The target is a LysM domain/BON superfamily protein from Bacteroidota.

Target sequence: MSVQNKYADLVAEAHRLEVADLQVREKDNVLYIDGTTKSTSDKDKLWETYSKIDPDFRSADVVLNLAVAEGASTEYTVASGDSLSKIGKAHGVSWQAIYEANKDIIKNPDLIQAGWKLKIPAK

Starting minibinder sequence: GEEEEEDEEEERELKALFEETLELVKAGKASPEDVKAFRALYNRLSRRSNDYSIYWPYLLALP

Here is the predicted structure of the unmutated complex.
């Protein structure tokens, strides 16, 4: 089975989501998929489609490079009494997006500390 | 909780393997098996974080 056929559903999903600057290239039986999704949610949808093809994430015949077009992140310093949900509402983004942008700092999304500097993704 | 600690441990292990393999790629010493591992590690890490996109040129330059 060619890599084009093996990953056909993934490429179709990228087209359905209207991924910007989408480039799909094949070199030596490796498929390279490069583009910019409109949001973190769309990026997650593409990785979900990938996981249906390769649930163990061990494939060496496809490589994905997905940027997100939500703009430059801003920095927010956590205040006493904040939660990711409150911060998300105040900035117009989901708390899940904030958590994903700050996994290097946030170990438990329910336990954030005042003084932490969080990256807030653009809407 | 314990699942989040296990995910953090896994990411650290994947990052260490990625960095080790990256050094082989930079040096032109990556075997065919190292190249396959490099692609798989890139996928697993770039799924979790946008921080690895700076290494994309190395993926494009692979033989």

All structures and binding outcomes here are computed predictions, and none has been measured.

Q: Is binding diminished in a binder variant with R to W at position 47 and W to F at position 56?

A: Yes, predicted binding is diminished, and the starting design remains the current lead. In binder helix 2, the new tryptophan lies against target W47 and F57, as the arginine did. In helix 3, F56 still meets target Y32, D34, V63 and N65, but lacks the ring NH that hydrogen-bonded to D34. Either substitution could be responsible.

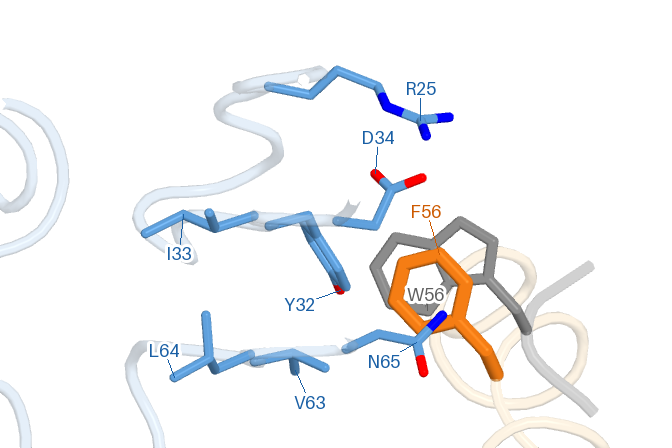
W to F at position 56, with the old side chain gray, the new one orange, and target residues including Y32, D34, V63 and N65 blue. Only one of the repeated predictions is pictured each time, with dashes for its possible hydrogen bonds; the discussion ignores those that don't recur across predictions.

Q: Does combining K to L at position 36, R to Y at position 44 and L to E at position 62 weaken binding?

A: Yes, it is predicted to weaken it greatly. In the current lead, K36 touches target A60, R44 rests on target F57, and the backbone of loop residue L62 hydrogen-bonds to target K27. The variant cannot be placed reliably on the target, so there are no new contacts to explain the loss.

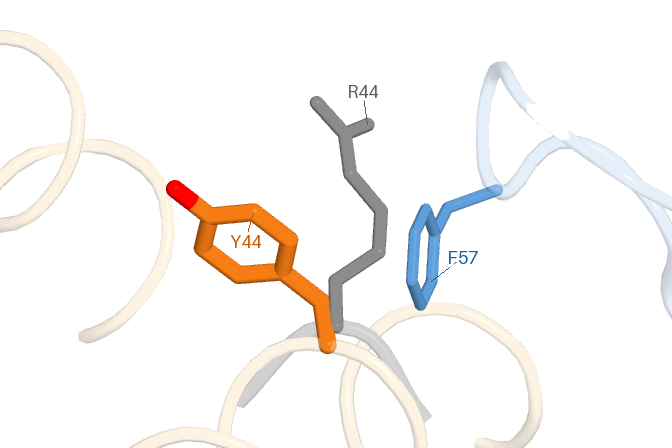
R to Y at position 44, beside target F57.

Q: Is A to V at position 40, with L to P at position 59, a neutral change?

A: No, it is computed to be highly detrimental. V40 reaches target R58 and A60 where alanine only grazed the loop, but P59 gives up leucine's contact with target V63. The hydrogen bonds from binder W56 and L62 to target D34 and K27 also disappear. Proline has no backbone NH and may distort helix 3.

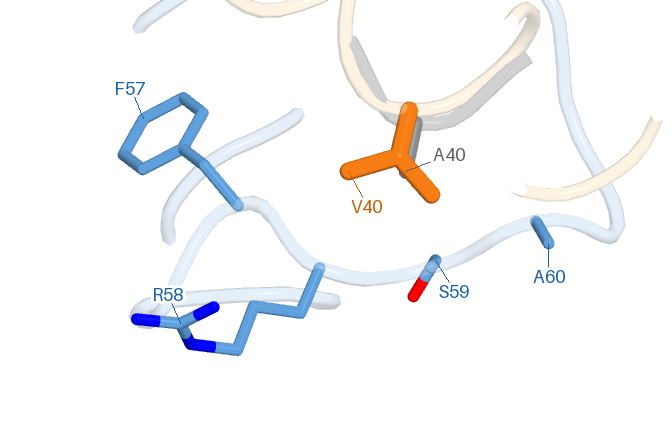
A to V at position 40, with the target loop from F57 to A60.

Q: Say what K to S at position 36 and N to E at position 43 do to the interaction.

A: They loosen the modelled interaction severely, leaving no dependable bound arrangement. Besides K36 touching target A60, the current lead has N43 lying against target W47 and hydrogen-bonding to the backbone of target V62 and L64. Asparagine's amide both donates and accepts hydrogen bonds, whereas charged glutamate only accepts, which probably suits this strand poorly.

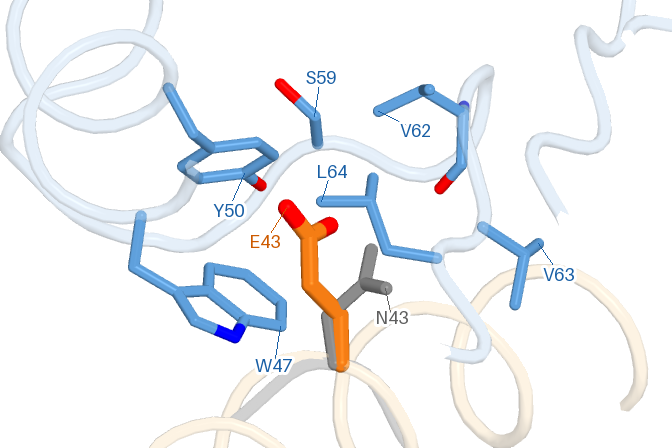
N to E at position 43, overlaid on the current lead's pose near target W47, V62 and L64.

Q: Is binding diminished with E to A at position 8, Y to S at position 42 and R to F at position 47?

A: Yes, it is expected to be. Position 8, in helix 1, makes no lasting target contact either way, and F47 keeps arginine's partners, target W47 and F57. Y42 covered target V63 and hydrogen-bonded to N65, while the small serine only brushes V63, a plausible cost. Binder W56 also loses its bond to target D34.

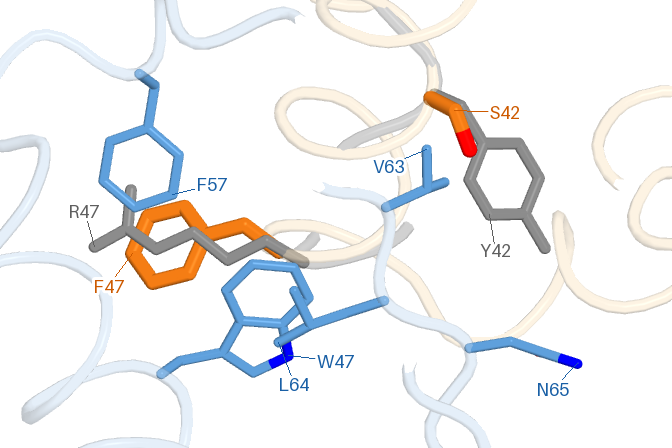
R to F at position 47 and Y to S at position 42, with target W47, F57, V63 and N65.

Q: Do N to V at position 43 and W to L at position 56 weaken binding?

A: Yes, predicted binding falls sharply, and the binder's placement becomes uncertain. Valine cannot reproduce N43's side-chain hydrogen bonds to the target backbone, and leucine offers less surface than W56 spread across target Y32, D34, V63 and N65. Both may contribute.

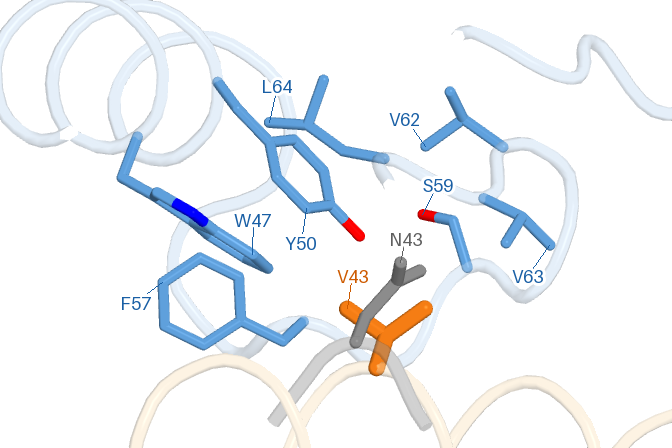
N to V at position 43, near target W47, Y50, V62 and L64.

Q: Are E to F at position 4 and N to F at position 43 neutral for binding?

A: No, the prediction is strongly detrimental, with no trustworthy pose. Since E4 has no stable target contact, suspicion falls on position 43, where a bulky nonpolar ring replaces the amide bonded to target V62 and L64.

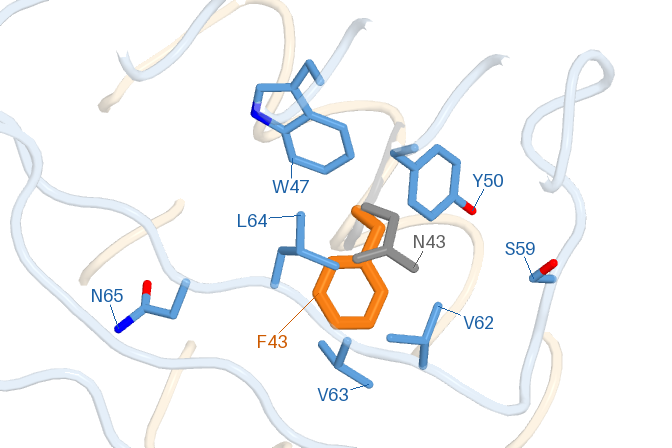
N to F at position 43, overlaid on the current lead's pose near target W47, V62 and L64.

Q: What do E to D at position 8, S to L at position 46 and L to I at position 59 do to the interaction?

A: They loosen it in the model. Position 8 stays out of the interface. L46 meets target N65, where serine only skimmed K43, W47 and L64, and I59 adds target Y32 to leucine's contact with V63. However, binder W56 loses its hydrogen bond to target D34, so the added packing may disturb the neighbouring fit.

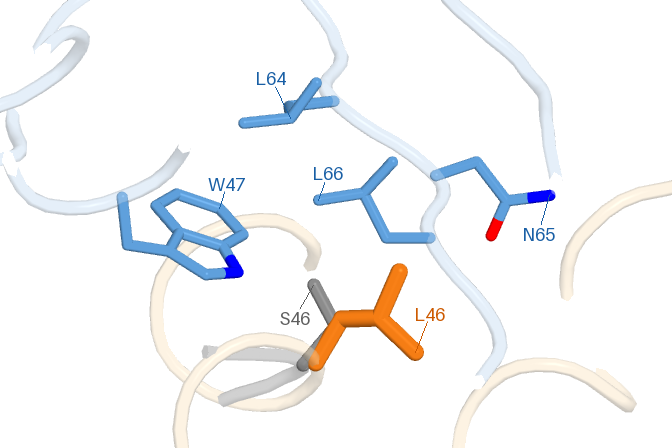
S to L at position 46, with target W47, L64 and N65.

Q: Is binding diminished with E to I at position 4, K to V at position 36 and R to H at position 47?

A: Yes, computed binding is diminished. Position 4 remains unengaged, V36 keeps lysine's contact with target A60, and H47 keeps arginine's with target W47 and F57. Binder N43 even gains a hydrogen bond to target Y50. The contacts do not explain this decline.

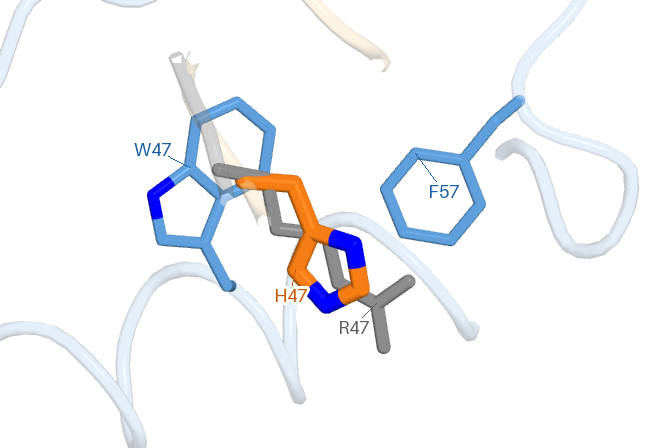
R to H at position 47, beside target W47 and F57.

Q: Do N to F at position 50 and W to K at position 56 weaken binding?

A: Yes, by a large predicted margin. In helix 3, position 50 trades its hydrogen bond to target K43 for contact with Q96 and A97. K56 forms a salt bridge with target D34 but loses tryptophan's broad packing. Neither that charge pair nor new contacts from binder L60 to target K27 and Y32 appear to compensate.

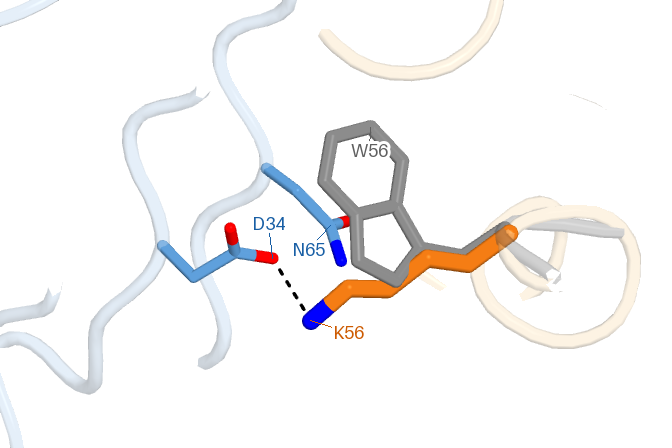
W to K at position 56 near target D34 and N65, with the old binder overlaid on the new pose.

Q: Is the combination of A to V at position 40, N to D at position 50 and W to F at position 56 neutral?

A: No, it is predicted to be beneficial, and this variant becomes the current lead. V40 settles against target R58 and A60, which alanine hardly reached. D50 turns a hydrogen bond with target K43 into a salt bridge. F56 packs against target D34, V63 and N65 without tryptophan's hydrogen bond, while binder L60 picks up target Y32. Better loop packing and charge pairing may explain the gain, though neither is tested alone.

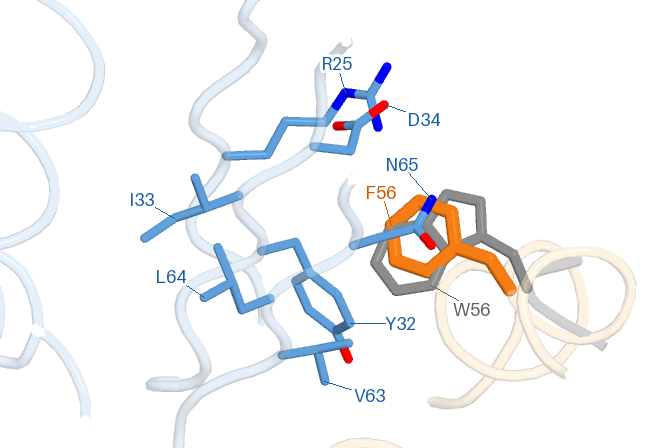
W to F at position 56, among target Y32, D34, V63 and N65.

Q: Say what K to G at position 36 and L to F at position 59 do to the interaction.

A: Nothing notable; the predicted interaction holds, and the current lead stays. Glycine nearly abandons lysine's contact with target A60. F59 keeps target V63 and packs against Y32 in place of a backbone hydrogen bond to it, while binder L60 loses Y32. Gains and losses may cancel.

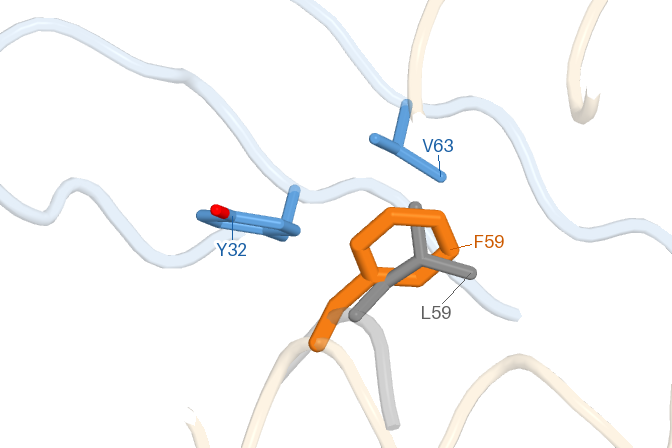
L to F at position 59 near target Y32 and V63, with the old binder overlaid on the new pose.

Q: Is binding diminished with F to W at position 56 and L to I at position 60?

A: No, modelled binding is about the same, and neither substitution is kept. Tryptophan restores the hydrogen bond to target D34, and isoleucine touches target Y32 as leucine did. This suggests that either aromatic ring serves at position 56 and that the bond is dispensable.

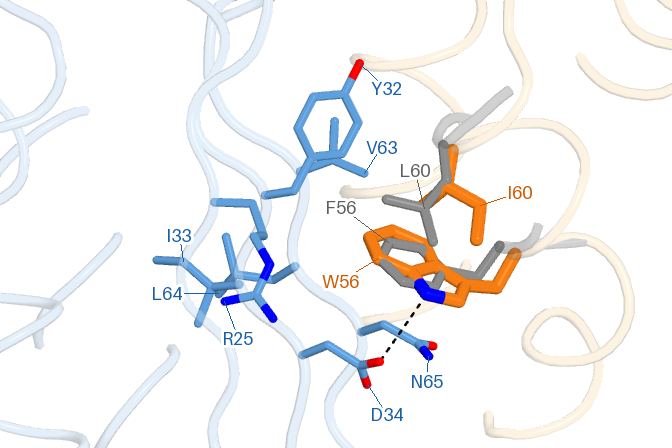
F to W at position 56 and L to I at position 60, with target Y32, D34, V63 and N65.

Q: Do K to R at position 36 and Y to F at position 42 weaken binding?

A: No, they are predicted to strengthen it, and both enter the current lead. R36 retains the contact with target A60. F42 still covers target V63 and N65, without the hydroxyl that bonded to N65, so the ring seems sufficient. Binder N43 gains a hydrogen bond to target Y50, but poorer variants show that too, leaving the cause of the gain unclear.

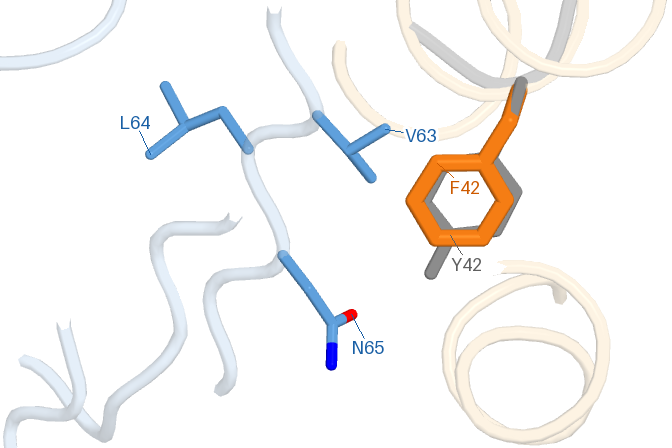
Y to F at position 42, beside target V63, L64 and N65.

Q: Are S to A at position 46 and D to E at position 51 neutral for binding?

A: Yes, they are computed to be roughly neutral, and the current lead is unchanged. Like serine, A46 only grazes target K43, W47 and L64, and position 51 stays unengaged. New hydrogen bonds from binder R44 to the target F57 backbone and from binder S53 to target N65 bring no evident benefit.

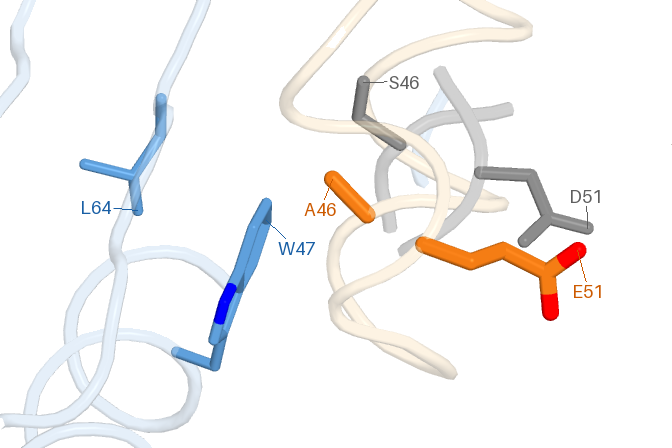
S to A at position 46 and D to E at position 51, with target W47 and L64.

Q: What do F to Y at position 42, F to M at position 56 and L to F at position 59 do to the interaction?

A: They are expected to loosen it greatly. Y42 regains its bond to target N65, but M56 loses contact with target D34, and F59 swaps a backbone bond to target Y32 for packing. Binder N43 and L60 let go of target Y50 and Y32, respectively. Since Y42 and F59 are tolerated in earlier designs, replacing the flat ring at position 56 with a flexible chain is the likeliest cause.

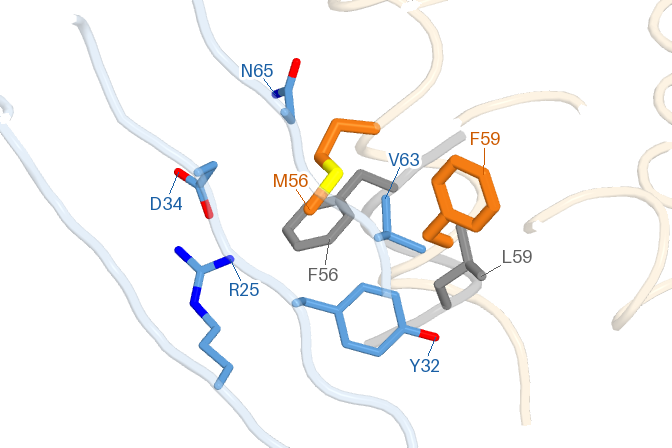
F to M at position 56 and L to F at position 59, with target Y32, D34, V63 and N65.

Q: Is binding diminished with R to Y at position 39 and F to Y at position 42?

A: Yes, predicted binding is much diminished. Y39 keeps arginine's contacts with target V30 and V63 and touches A60, but hydrogen-bonds to target Y32 instead of the A60 backbone. Y42 bonds to target N65 rather than packing against it. Earlier leads carry Y42, so losing arginine's hold on the loop probably matters more.

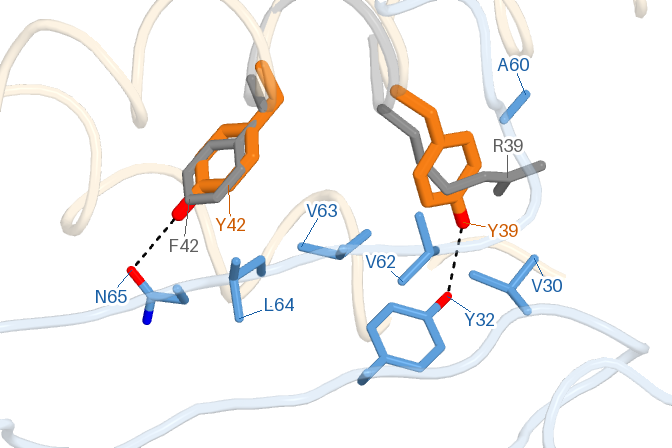
R to Y at position 39 and F to Y at position 42, with target V30, Y32, A60, V63 and N65.

The best design overall carries R36, V40, F42, D50 and F56. It is predicted to bind better than the start, with a confidently modelled interface.

Final sequence: GEEEEEDEEEERELKALFEETLELVKAGKASPEDVRAFRVLFNRLSRRSDDYSIYFPYLLALP

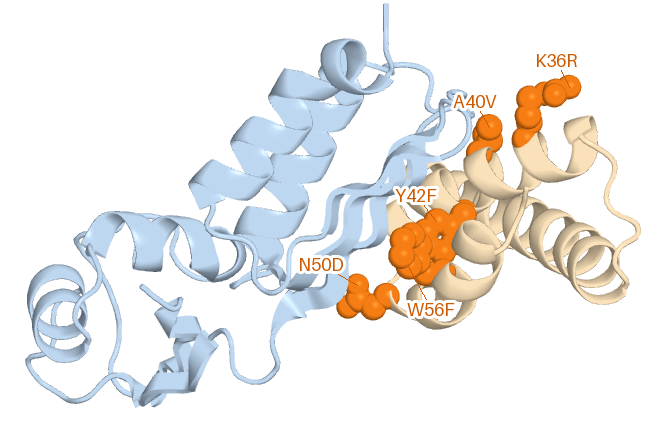
The final complex, with the target pale blue, the binder pale orange and the side chains that differ from the start as orange spheres.

The predictions favor a binder that hydrogen-bonds to the target backbone at V62 and L64 and covers the neighbouring strands with nonpolar side chains. That means asparagine at binder position 43, an aromatic ring at 42 over target V63 and N65, and phenylalanine or tryptophan at 56. Hydrophobic residues at 59 and 60 suit target V63 and Y32.

Around this core, they favor arginine at 39 and valine at 40 against the target loop near A60, arginines at 44 and 47 against the aromatic patch of target F57 and W47, and aspartate at 50 opposite target K43. Position 36 holds arginine in the best design but seems more permissive, and position 46 appears best kept small.

They disfavor replacing binder N43, R39 or R47, removing the ring at 42 or 56, and putting proline at 59. Every variant combines substitutions, so each of these preferences is an inference.